Researcher: The target is an XRE family transcriptional regulator from Oxalobacteraceae, possibly one domain of it: MSFLKDLTASPSYNPNRVLDAIIAKLDLKNDAALSRALEVAPPVISKIRHNTLPIGATILIRMHEISDYSIRELRDLMTH

The starting nanobody, numbered sequentially along its chain, is: QVQLQESGGGLVQAGGSLRLSCAASGRTSLVKQMGWFRQAPGKEREFVAAIILDDGITYDADSVKGRFAISRDNAKNTVYLQMNSLKPEDTAVYYCAAKFGRRPNPDPEYYIYWGQGTQVTVSS

The two are predicted to dock like this:
């Protein structure tokens, strides 16, 4: 997933957009439900939203698995 | 939303068998895994067994291994729990649960949808 380093460092990087898209697609109530769907601790979602933890390969694969978005679709959703 | 409805609970003597059913309805296309949990009075909710719906791979708790079997019928959006050689210790409310991920993680915190539960009582 070499594109993740470049993308998450880019000024066009928008982690909130991909998180919100997955929440909408799965009809989840909130970030706590998203953290349960991704099987991560709730602070991980907050850190991603606030750019203190970039989306890594493990989380990207989990996003693909729970949402059925392709990796290409997820990459596109990670930008403004 | 996904709705889960359990059925098949009841009273049975030790050594007997029961088959639980859980029918899923609603937006089921994104559900990747379904499983069974149970909760006895005064105890924490405990994992029993789960199945990954697309390939049929199952896993179960050590306490039920060899006695319980989970299966699915994808055409009916239903999973089953066949419970054999029942013991009084199996007495509990049994809950069906569903999640979007495929990882075999038995933690109930990661299951998104839950049924209302069905009582299983095993008399000695």

Modeller: Every structure and binding outcome here is predicted by computation, not measured.

Researcher: Round one is R103D, in CDR3. The arginine lies against target E39 and R62 and forms salt bridges with E39 and E65. What does reversing its charge do?

Modeller: It is predicted to diminish binding sharply, and no reliable pose emerges. Aspartate probably turns attraction to those glutamates into repulsion, outweighing any relief from removing a positive charge near R62. We keep the starting sequence as the working design.

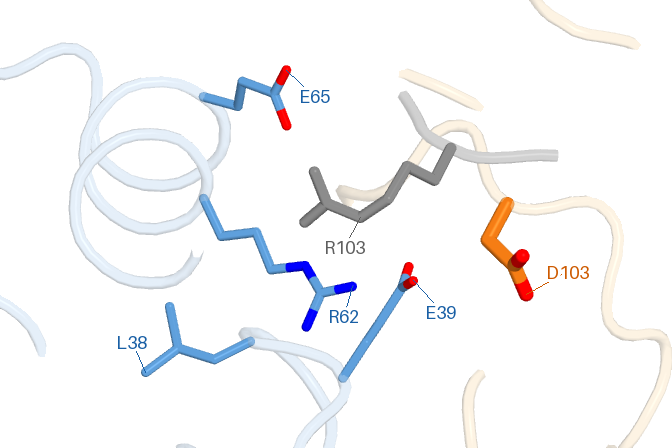
R103D near target E39, R62 and E65, with the old side chain gray, the new one orange and target residues blue. These views use one predicted model apiece and draw its polar contacts as dashes; the text goes by what most predictions agree on, which may be fewer bonds.

Researcher: Next come R27N and F100V. In CDR1, R27 hydrogen-bonds to the backbone of target K25, while F100 in CDR3 rests on target L26 and I66.

Modeller: The pair gives a poorer predicted binder, with an uncertain placement. Valine may be too small to cover that hydrophobic patch, though either mutation could be responsible.

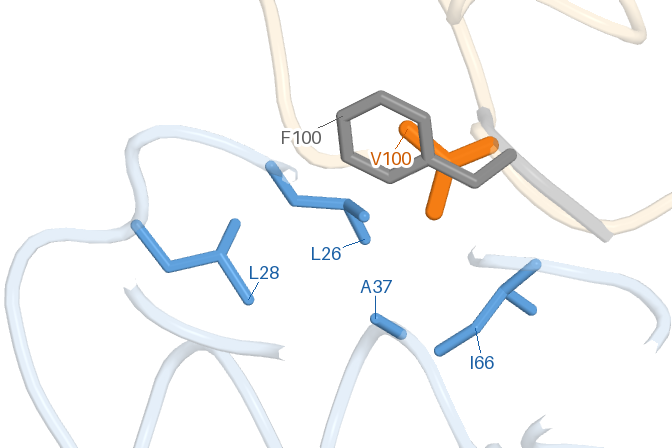
F100V beside target L26, L28, A37 and I66.

Researcher: What about G101L? This CDR3 glycine only grazes target I66.

Modeller: The modelled interaction gets stronger. Leucine packs against target L38, E39, R62, E65 and I66, and the backbone of binder R102 gains a hydrogen bond to E65. It probably fills space that glycine leaves empty, burying nonpolar surface that includes the stems of charged side chains. G101L joins the working design.

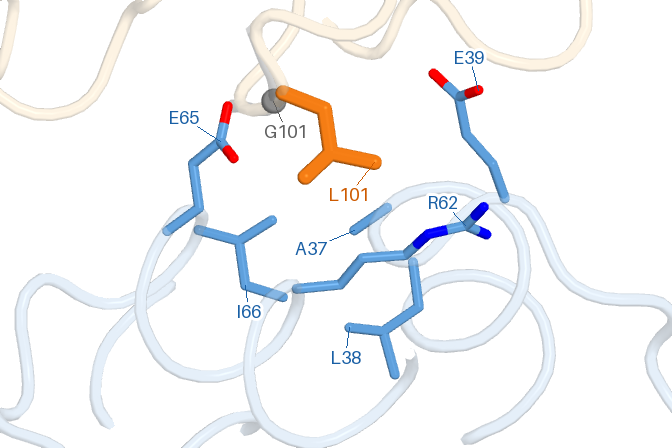
G101L among target L38, E39, R62, E65 and I66.

Researcher: Now K99I with Y110F, both in CDR3. K99 has a salt bridge to target E39, and Y110 lies against R36 and E39.

Modeller: This is expected to be a much weaker binder, and its pose is unresolved. Losing the lysine's charge pairing is a plausible cause, but the tyrosine's hydroxyl disappears too, and the effects cannot be separated.

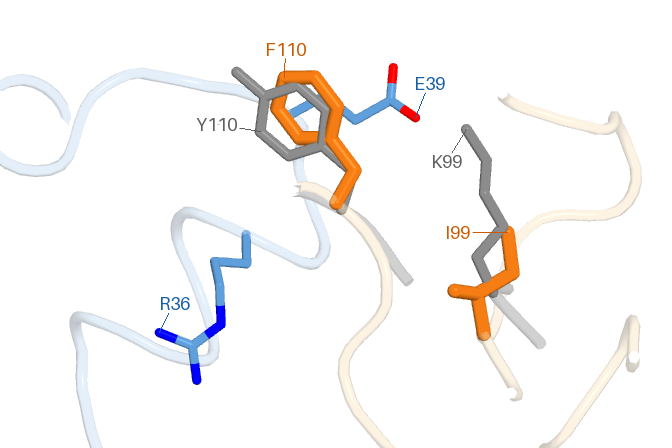
K99I and Y110F near target R36 and E39.

Researcher: And R27I with Y110R? These replace the hydrogen-bond donor to target K25 and the ring against R36 and E39.

Modeller: The predicted effect is negative. I27 touches target L26 in place of making that bond. R110 keeps contact with E39 but leaves R36, as does binder E109. An added positive charge may sit badly near R36, though the lost hydrogen bond could matter as well.

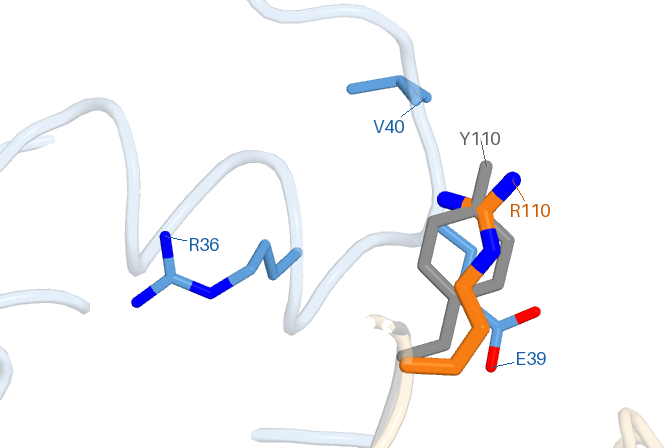
Y110R beside target R36, E39 and V40.

Researcher: The next round pairs R27Q with L101F, changing the partner of target K25 and the leucine nestled by L38 and I66.

Modeller: Predicted binding falls steeply, with no dependable pose. Phenylalanine may be too bulky for the space leucine occupies, but the glutamine could share the blame.

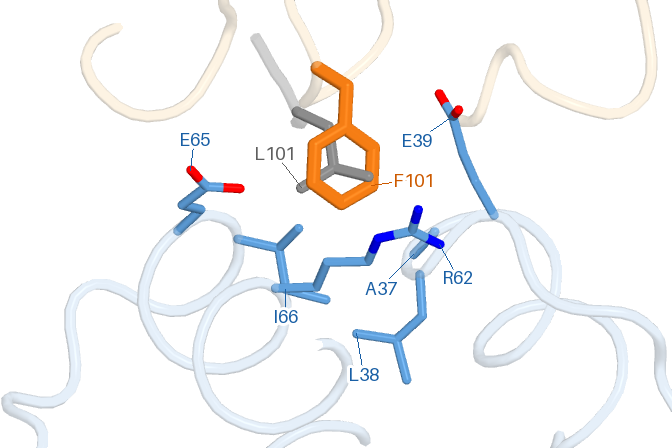
L101F among target L38, E39, R62, E65 and I66.

Researcher: How about L30F with I112V? In the working design, L30 in CDR1 touches target D68, and I112 in CDR3 sits on R36 and A37.

Modeller: Together they are predicted to boost binding, and both are carried forward. F30 lies across target K25, L26 and S67, while V112 retains the isoleucine's partners. Binder F100 also reaches target L28 and A37, although binder K32 loses its salt bridge to D68. Broader nonpolar packing may explain the gain, but neither mutation can take the credit alone.

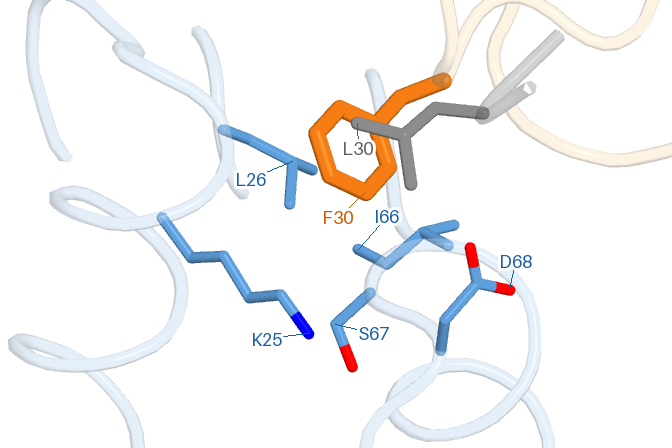
L30F near target K25, L26, S67 and D68.

Researcher: Then L101T puts a small polar residue where leucine meets target L38, E39, R62, E65 and I66.

Modeller: The modelled interaction gets weaker. Threonine hydrogen-bonds to E39 but gives up the other partners, and binder K32 and R102 lose their hydrogen bonds to E65. The new polar contact apparently cannot make up for leucine's filling of the site.

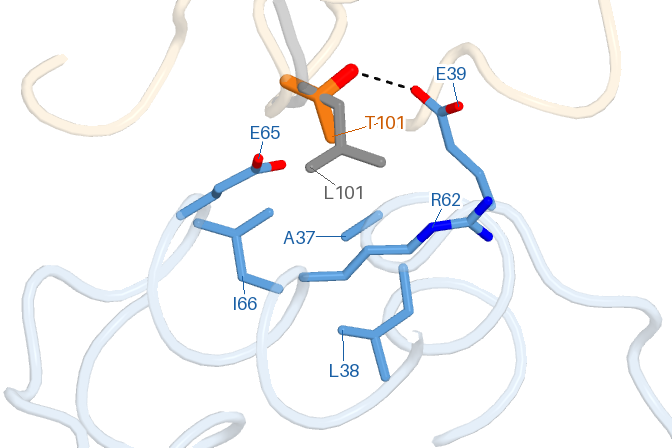
L101T among target L38, E39, R62, E65 and I66.

Researcher: What happens with Y110R and Y111D? Y110 now rests on target E39, and its CDR3 neighbor Y111 only brushes R36.

Modeller: The result is a far poorer predicted binder that cannot be placed with confidence. Swapping adjacent aromatic rings for charges might disturb the loop, but this round cannot say which swap matters.

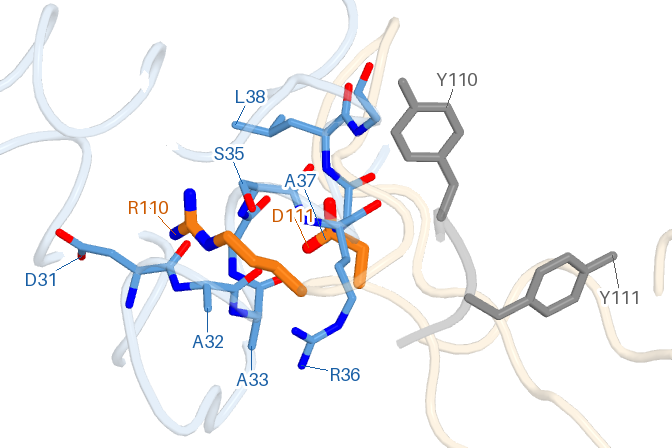
Y110R and Y111D laid onto the earlier design's pose, near target R36, A37 and E39.

Researcher: And Y111D alone, at that position with so little contact to target R36?

Modeller: It too is predicted to diminish binding greatly, again without a trustworthy pose, so it could account for the previous result by itself. The target contacts do not explain this. The tyrosine may support the shape of CDR3.

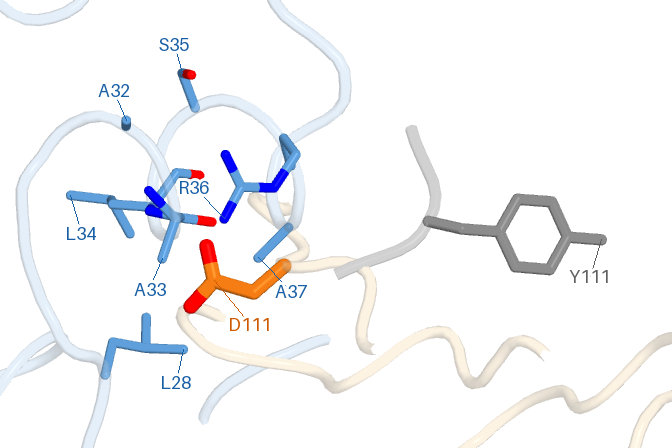
Y111D laid onto the earlier design's pose, near target A33, R36 and A37.

Researcher: Next is R27E with Y111F. R27 still bonds to the backbone of target K25, and Y111 skims R36.

Modeller: We expect a weaker binder. E27 touches target D27, while F111 stays at the edge of R36, and binder N105 loses its hydrogen bond to E39. Glutamate cannot donate arginine's hydrogen bond and brings like charges together, a likely cost, though Y111F may contribute.

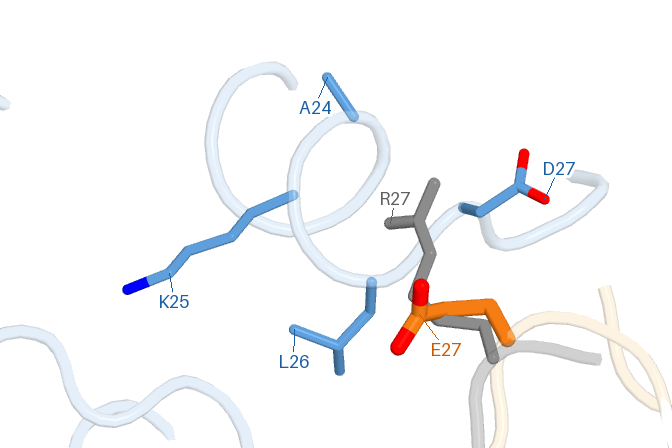
R27E beside target K25, L26 and D27.

Researcher: What of L101V with Y111T? Both shrink a side chain, one packed by target L38 and I66, the other just meeting R36.

Modeller: The predicted effect is strongly negative, and the binding position is unclear. Valine may fall short of the surface leucine reaches, and threonine removes a ring that may brace the loop. Either could be enough.

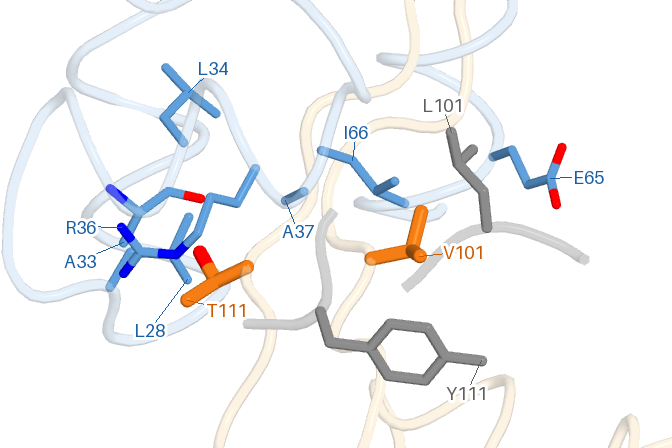
L101V and Y111T laid onto the earlier design's pose, near target R36, A37, E65 and I66.

Researcher: Now R103L with Y113R. R103 forms a salt bridge with target E39, close to R62, and Y113 in CDR3 lightly touches D27 and L28.

Modeller: The modelled interaction gets much weaker. L103 hardly meets E39 or R62. R113 hydrogen-bonds to the backbone of target L26, but binder F100 loses contact with L28 and A37. The missing salt bridge is a reasonable suspect, although this pair does not isolate it.

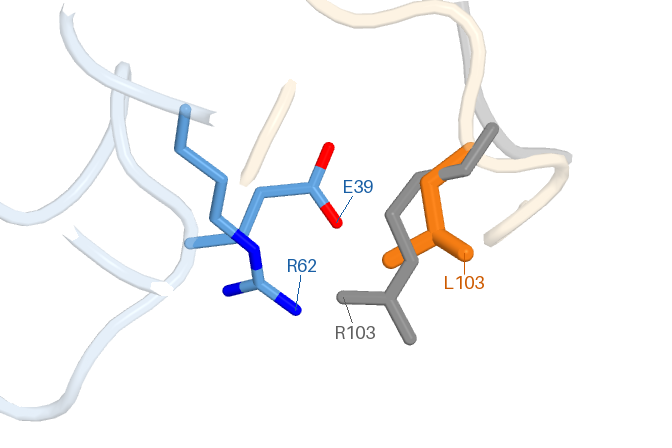
R103L near target E39 and R62.

Researcher: What does F30V do by itself? The ring covers target K25, L26 and S67.

Modeller: It makes a much poorer predicted binder. Valine only grazes L26, and the backbone of binder Q1 loses a hydrogen bond to target D27. This patch seems to need a side chain with more reach and surface.

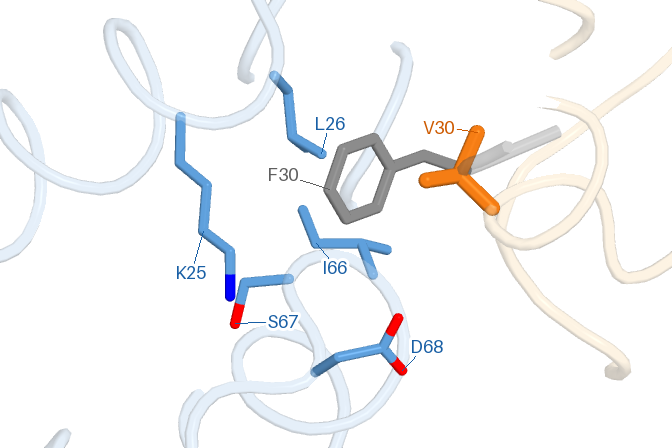
F30V near target K25, L26 and S67.

Researcher: Then F30H with R103E, altering the ring on target K25, L26 and S67 and the salt bridge to E39.

Modeller: These are predicted to diminish binding severely. Histidine packs on L26, S67 and D68 but leaves K25, and E103 has only faint contact with target R62 and E65. Glutamate probably suffers among acidic neighbors, as aspartate seems to, so the cost of the more polar ring is unclear.

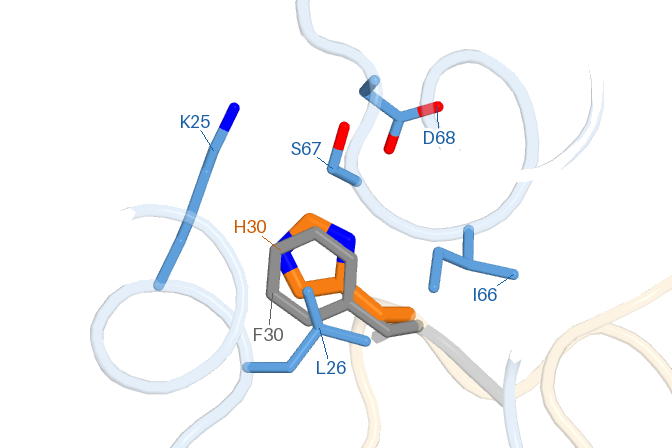
F30H near target K25, L26, S67 and D68.

Researcher: How do F30I and E109I fare? F30 has the same target partners, and E109 in CDR3 now scarcely reaches R36.

Modeller: The variant is expected to be a far weaker binder. I30 holds no stable contact with the target, and I109 remains marginal at R36. The echo of F30V suggests that hydrophobicity without the right shape is insufficient, though E109I may also play a part.

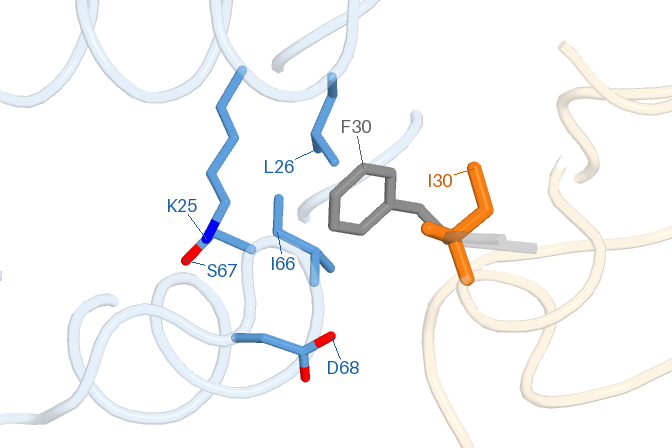
F30I near target K25, L26 and S67.

Researcher: And R103Q, a neutral polar replacement for the arginine paired with target E39?

Modeller: Its predicted effect is negative. Glutamine barely reaches E39 or R62, and binder N105 loses its hydrogen bond to E39. Since even a neutral residue loses ground, the positive charge itself probably helps.

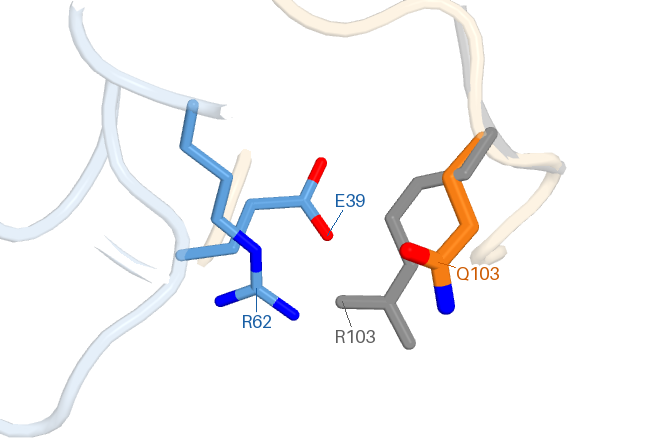
R103Q near target E39 and R62.

Researcher: Next are F100Y and E109N. F100 sits on target L26, L28, A37 and I66, while E109 is at the fringe of R36.

Modeller: This is a better predicted binder, and both mutations enter the working design. Y100 keeps the same partners, and N109 remains peripheral. Elsewhere, binder Y110 gains target V40, V112 gains A33, and the backbone of Y111 hydrogen-bonds to R36. CDR3 may settle more snugly, but the mutated residues' own contacts do not explain the gain or show which is responsible.

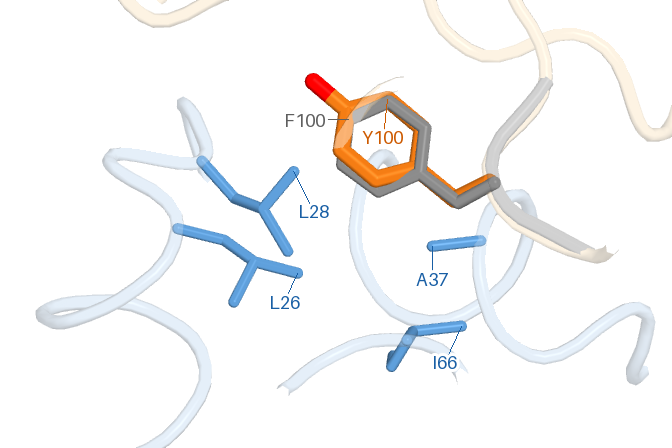
F100Y beside target L26, L28, A37 and I66.

Researcher: Which design comes out best overall?

Modeller: The one carrying L30F, F100Y, G101L, E109N and I112V. It is expected to be a much stronger binder than the start, and its modelled interface is confident. Its sequence is: QVQLQESGGGLVQAGGSLRLSCAASGRTSFVKQMGWFRQAPGKEREFVAAIILDDGITYDADSVKGRFAISRDNAKNTVYLQMNSLKPEDTAVYYCAAKYLRRPNPDPNYYVYWGQGTQVTVSS

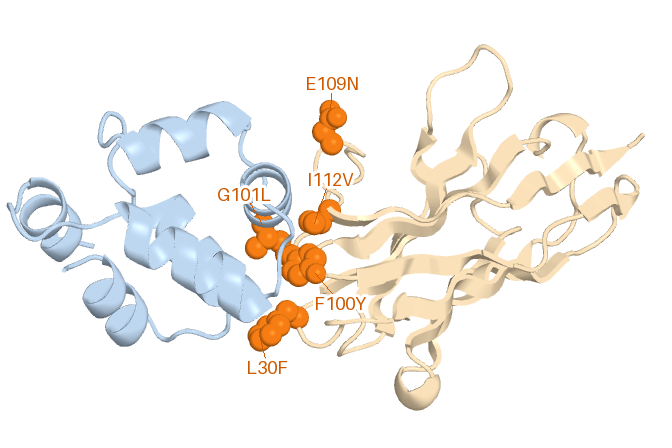
The whole final complex, with the target pale blue, the binder pale orange and side chains that differ from the start as orange spheres.

Researcher: So what does this target want from a binder?

Modeller: The predictions favor well-fitted nonpolar packing alongside positive charge. On the binder, that means phenylalanine at 30 over target K25, L26 and S67, an aromatic ring at 100 over L26, L28, A37 and I66, and leucine at 101 by L38 and I66. Valine at 112 suffices against target A33, R36 and A37.

Target E39 is the polar hub, met by binder K99, R103 and N105, with Y110 packed alongside. The evidence is clearest for arginine at 103. Keeping K99, Y110 and R27, which bonds to the target backbone, is also favored, though those positions change only in paired mutations.

The predictions argue against acidic or neutral replacements at 103, short branched residues at 30 and 101, and probably a bulky ring at 101. They also favor leaving Y111 alone, since a residue that hardly touches the target can still be costly to replace.